# Redesigning a nanobody against peptidyl-tRNA hydrolase

Our target is peptidyl-tRNA hydrolase from Caudoviricetes: MKFKIYYNKNLKMSEGKLAAQVAHISKEFGRMTESIPQEDMIIVLGLSATKFKEKVDELIYSDNLVWFQVDDGLTEVPEGTVTVCGFVEE

We start from this nanobody, with residues numbered sequentially along each chain: EVQLVESGGGLVQPGRSLTLSCAASGFTFRNVLMGWYRQAPGKQRELVAAIIELYTAYADSVKGRFTISRDNAKNSIYLQMNSLRPEDTALYYCAAYDQRTQRRYWGQGTQVTVSS

Every structure and effect we discuss comes from a computed prediction of the interface, not from measurement.

## Round 1: I52L

We begin in the binder's CDR2 with I52L, where isoleucine rests against the target's F68 and V70. The variant outperforms the starting design in silico and becomes the parent sequence, on which we build. Leucine keeps both contacts and also reaches target V82, while binder L54 gains a backbone hydrogen bond with target G80. Moving the side chain's branch outward probably suits this hydrophobic patch.

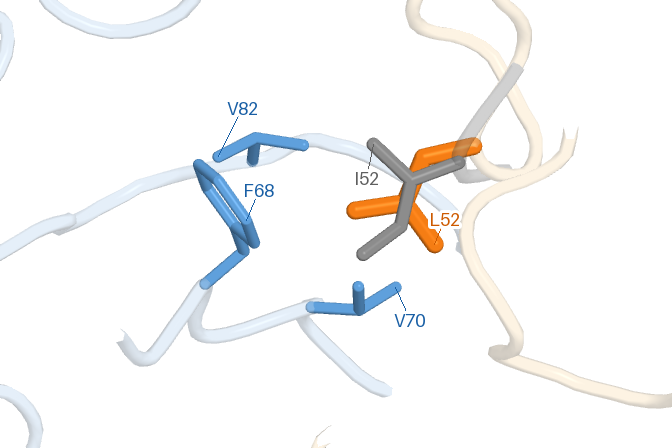
I52L beside target F68, V70 and V82, with the old side chain in gray, the new one in orange and target residues in blue. Each close-up shows one of several predicted models, with close polar atoms joined by dashes; the text follows the consensus of the predictions, so the two can differ.

## Round 2: L33F

In CDR1, L33F replaces a leucine that touches the target's I60 and F68. Predicted binding is weaker, so we keep leucine. Phenylalanine holds both partners and even adds target V56, so the contacts alone don't explain the loss. The rigid ring may simply fit less comfortably.

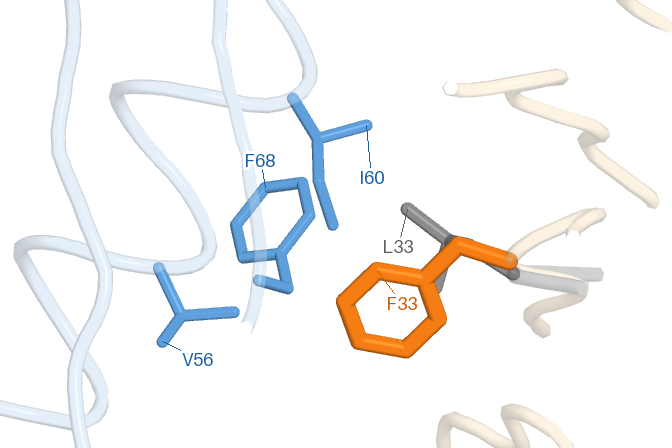
L33F with target V56, I60 and F68.

## Round 3: L52Y

With L52Y, we put an aromatic ring where leucine meets target F68, V70 and V82. This design comes out behind in the prediction. Tyrosine retains those neighbors and hydrogen-bonds to the F68 backbone, but binder T56 loses its bond to target K53, and binder R100 its salt bridge to target E28. Accommodating the ring may shift the rest of the binder.

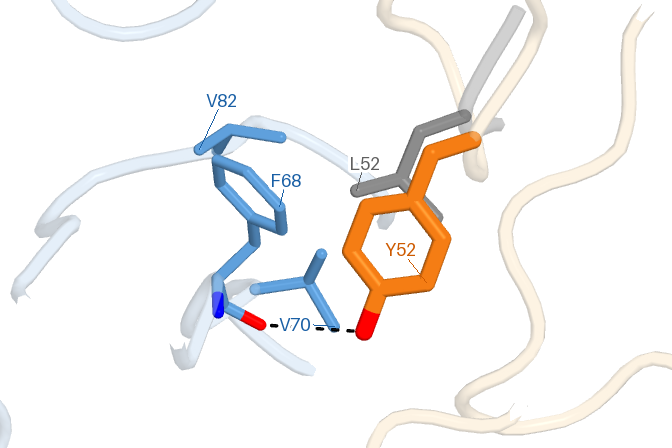
L52Y with target F68, V70 and V82.

## Round 4: L52E and R100H

Now take two substitutions together. L52E changes that same leucine, and R100H replaces a CDR3 arginine that pairs with target E28, lies against W67 and bonds through its backbone to R31. The pair underperforms badly in silico, and no reliable binding arrangement emerges. Burying a charge among hydrophobic residues is a plausible cause, though we cannot separate the two changes.

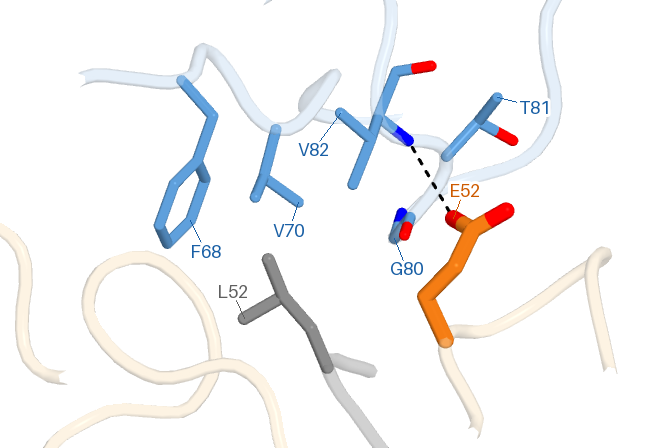
L52E with target F68, V70, G80, T81 and V82.

## Round 5: R104G

R104G removes a CDR3 side chain that hydrogen-bonds to the backbone of target S62. The result is expected to be a weaker binder, and arginine stays. Glycine makes no lasting contact, and binder R100 and Q102 lose contacts with target E28 and L65, respectively. Perhaps glycine loosens the loop as well as giving up the bond.

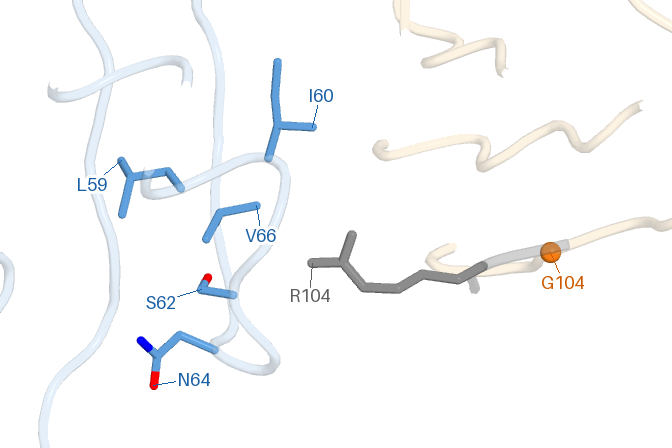
R104G with target I60, S62, N64 and V66.

## Round 6: L33I and Y55T

Here L33I changes the leucine on target I60 and F68. Y55T replaces a CDR2 tyrosine that lies across target K53, V56 and I60 and hydrogen-bonds to D57. Together they underperform the parent sequence in silico. Isoleucine keeps only F68, and threonine touches only target V82. Neither now covers I60, which may matter, but either substitution could be responsible.

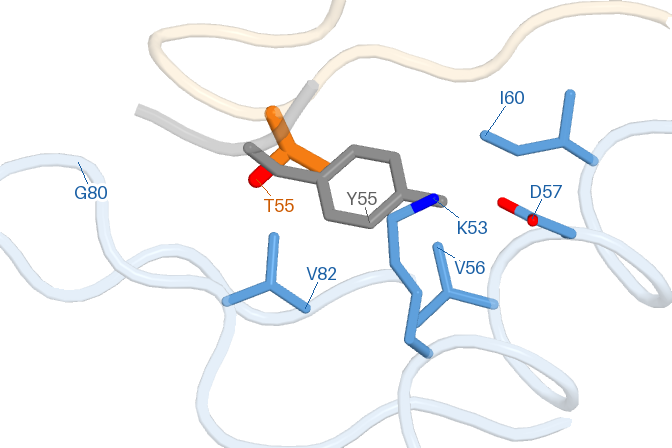
Y55T with target K53, V56, D57, I60 and V82.

## Round 7: R30H, L54F and Y55A

R30H changes a CDR1 arginine that grazes target D72 and E79, L54F changes the leucine at target G80, and Y55A replaces the tyrosine on the target's K53 helix. Predicted binding weakens. Histidine finds no steady partner, phenylalanine touches E79 and G80 without the backbone bond, and alanine just brushes target V82. As in round 6, losing the ring at 55 is a reasonable suspect, though it is not tested alone.

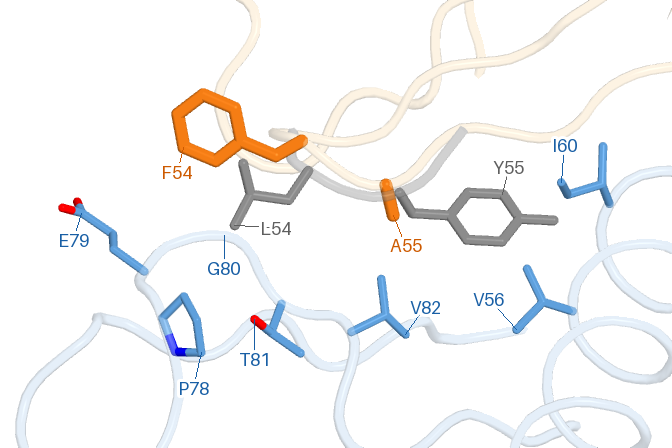
Y55A and L54F with target V56, I60, E79, G80 and V82.

## Round 8: Y97I, R100L and Q102V

Turn to CDR3 for Y97I, R100L and Q102V. On the target, the tyrosine touches V66, the arginine engages E28, R31 and W67, and the glutamine meets M32 and L65. The trio comes out far behind in the prediction. Its placement is too uncertain for us to read contacts. Possibly these shorter, nonpolar side chains cannot supply the reach and polar bonds that the loop needs.

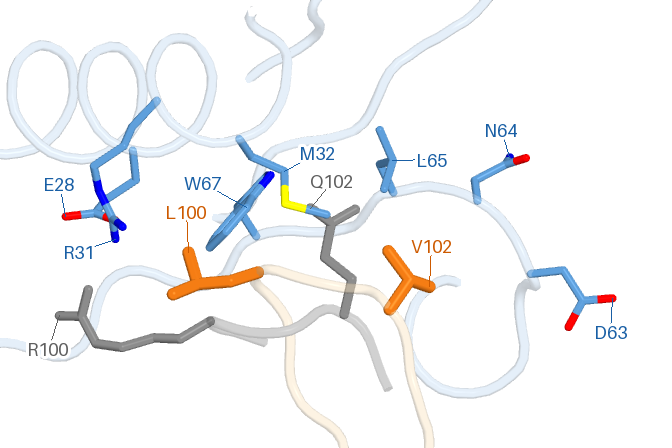
R100L and Q102V with target E28, R31, M32, L65 and W67.

## Round 9: L52W

What does L52W do at the leucine facing target F68, V70 and V82? Predicted binding is much weaker, with no dependable model of the complex, so the parent sequence is still the one from round 1. Tyrosine costs something here and tryptophan costs more, which suggests a site with limited room.

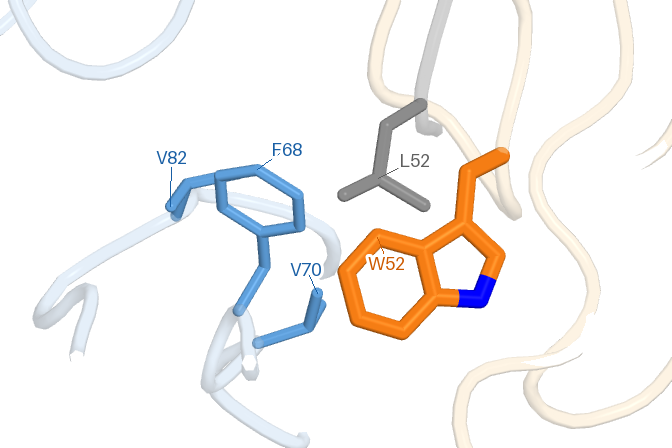
L52W with target F68, V70 and V82.

## Round 10: A57L and R100Y

A57L replaces a CDR2 alanine that only skims target K53 and D57. R100Y replaces the arginine at target E28, R31 and W67. This pair outperforms the parent sequence by a wide margin in silico, and we carry both forward.

Leucine now lies against target D57, I60 and Y61. Tyrosine rests on E28 and R31, and binder Q99 gains hydrogen bonds to target E28 and W67. Filling the space beside the helix is an attractive explanation, but both substitutions may contribute.

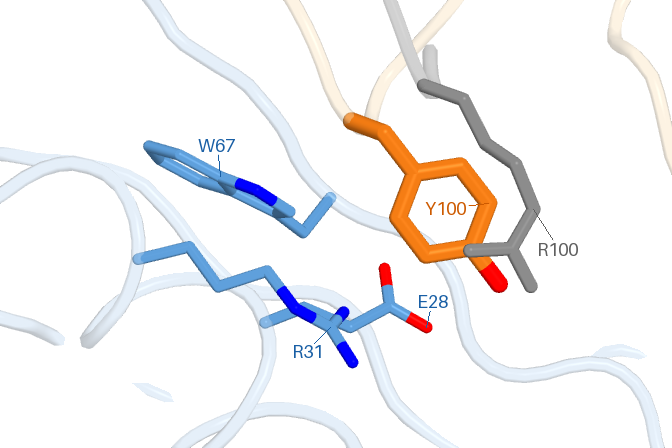
R100Y with target E28, R31 and W67.

## Round 11: Y100D

Y100D exchanges that new tyrosine, sitting on target E28 and R31, for aspartate. We expect a much weaker binder from the prediction, and the substitution is dropped. Aspartate bonds to R31 through its backbone, but the ring's packing is gone, as is the salt bridge between binder R30 and target E79. A negative charge near E28 is probably unwelcome.

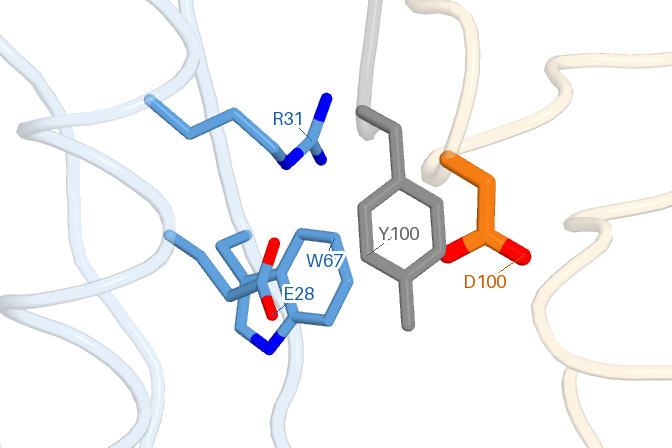
Y100D with target E28, R31 and W67.

## Round 12: R30K, Y97F and Y100R

R30K changes the arginine paired with target E79. Y97F takes the hydroxyl off a ring that touches target V66 and bonds to its backbone. Y100R restores arginine where tyrosine meets target E28 and R31. The combination comes out ahead in the prediction and becomes the parent sequence.

Lysine keeps the salt bridge, phenylalanine stays on V66, and arginine regains target W67 and the backbone bond to R31. Several hydrogen bonds disappear, so the contacts don't readily explain the gain. Notice that L57 remains while Y100 goes, hinting that leucine matters in round 10.

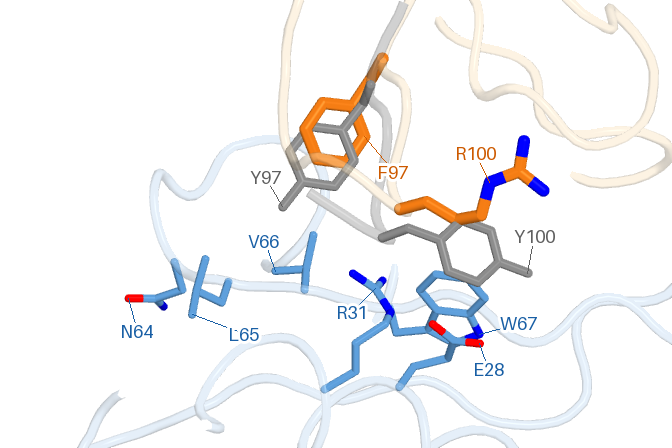
Y100R and Y97F with target E28, R31, V66 and W67.

## Round 13: L33P and A50S

L33P and A50S both concern target I60, which the leucine contacts firmly and the alanine only lightly. Predicted binding is far weaker. Proline touches target I60 and F68, and serine grazes I60 and Y61. Meanwhile, binder L52 loses target V70 and binder L54 loses target G80. Proline may distort the backbone next to CDR2, although serine could share the blame.

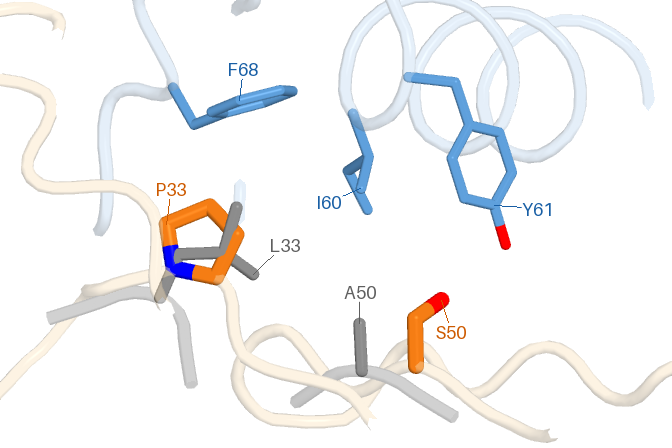
L33P and A50S with target I60, Y61 and F68.

## Round 14: L57Q, A59V and Q99W

L57Q replaces the leucine on target D57, I60 and Y61, and A59V an alanine at the edge of Y61. Q99W replaces a glutamine that lies on target W67 and bonds to the F68 backbone. The design underperforms heavily in silico.

Glutamine at 57 keeps only D57, and valine has no stable contact. Tryptophan preserves the F68 bond, but binder R100 loses W67. Lost hydrophobic cover on the helix and crowding in CDR3 are both plausible causes.

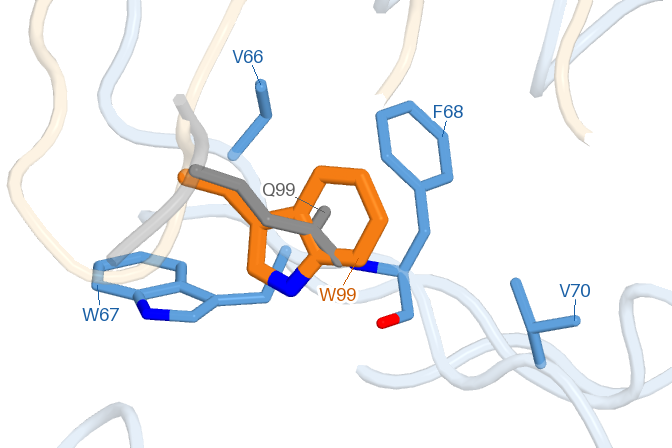
Q99W with target V66, W67, F68 and V70.

## Round 15: Y55H, L57V and R100S

Y55H changes the tyrosine now spanning target K53, V56, D57, I60 and V82. L57V changes the leucine on target D57, I60 and Y61, and R100S the arginine at target R31 and W67. The prediction comes out about level, so the parent sequence stays.

Histidine retains K53, V56 and the D57 bond, valine keeps leucine's partners, and serine merely brushes target M32. The helix contacts seem to tolerate similar chemistry, and arginine may be dispensable, unless opposing effects cancel.

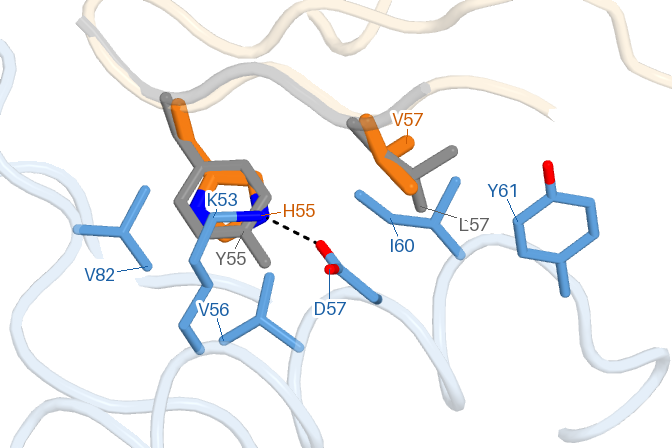
Y55H and L57V with target K53, V56, D57, I60 and Y61.

## Round 16: L54Q

L54Q puts a polar side chain where leucine touches target G80 and bonds to it backbone to backbone. Predicted binding is essentially unchanged, and we keep leucine. Glutamine makes only glancing contact with target G80, T81 and V82, suggesting that close packing here is not essential.

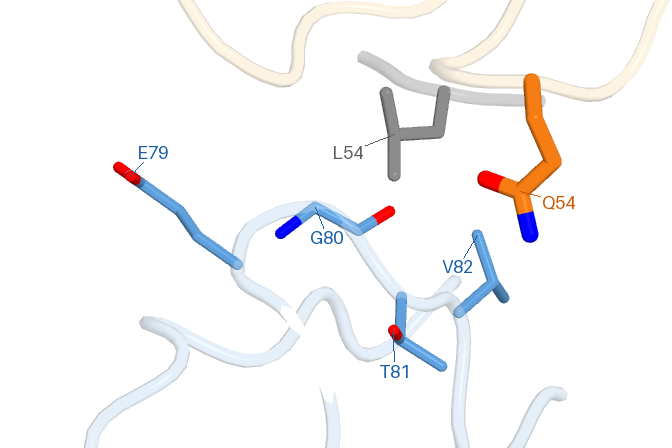
L54Q with target E79, G80, T81 and V82.

## Round 17: Q99R

Q99R introduces a charge where glutamine rests on target W67 and bonds to the F68 backbone. This variant falls far behind in the prediction and is set aside. Arginine only grazes target E28, F68 and Q69, and binder Y55 loses its bonds to target K53. The longer, charged side chain probably cannot reproduce glutamine's fit against the strand.

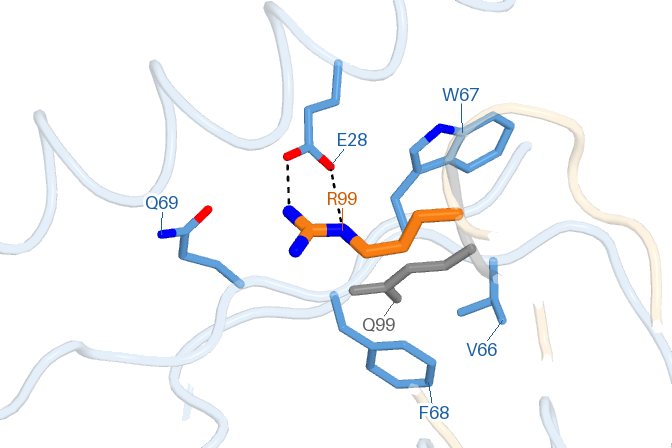
Q99R with target E28, W67, F68 and Q69.

## I52L, A57L, R30K and Y97F together

Our best design is the parent sequence from round 12. It has a confidently modelled interface and is expected to be a much stronger binder than the start.

Here is its sequence: EVQLVESGGGLVQPGRSLTLSCAASGFTFKNVLMGWYRQAPGKQRELVAAILELYTLYADSVKGRFTISRDNAKNSIYLQMNSLRPEDTALYYCAAFDQRTQRRYWGQGTQVTVSS

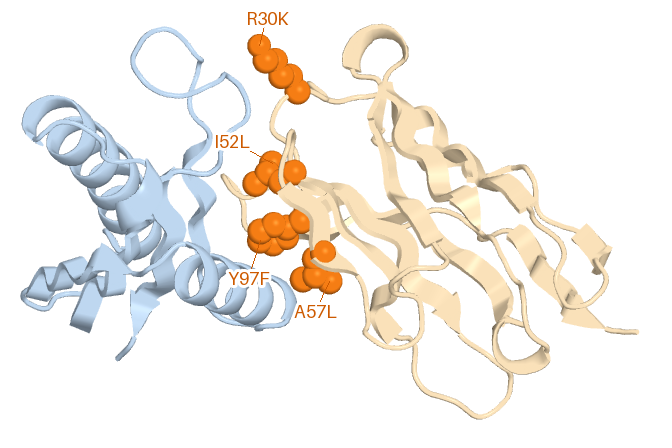
The whole final complex, with the target in pale blue, the binder in pale orange and side chains that differ from the start as orange spheres.

So what does this target want? The predictions favor a medium-sized aliphatic residue at binder position 52, with leucine the best of those tried against target F68, V70 and V82. Along the target helix from K53 to Y61, they favor leucine at binder position 33, a hydrogen-bonding ring at 55, and leucine or valine at 57, though the evidence for 55 and 57 comes from combined substitutions.

In CDR3, they favor glutamine at 99 against the target's W67 and F68, and arginine over glycine at 104. The best design also keeps a ring at 97 and glutamine at 102, both by target V66, and a positive charge at 30 opposite target E79. Binder positions 54 and 100 appear more forgiving.

The predictions argue against large rings at 33 or 52, aspartate at 100 and arginine at 99. Less directly, they also discourage a charge at 52, proline at 33, small residues at 55 and a polar residue at 57. Extra contacts at one position are no guarantee of stronger predicted binding, so check what happens across the rest of the interface.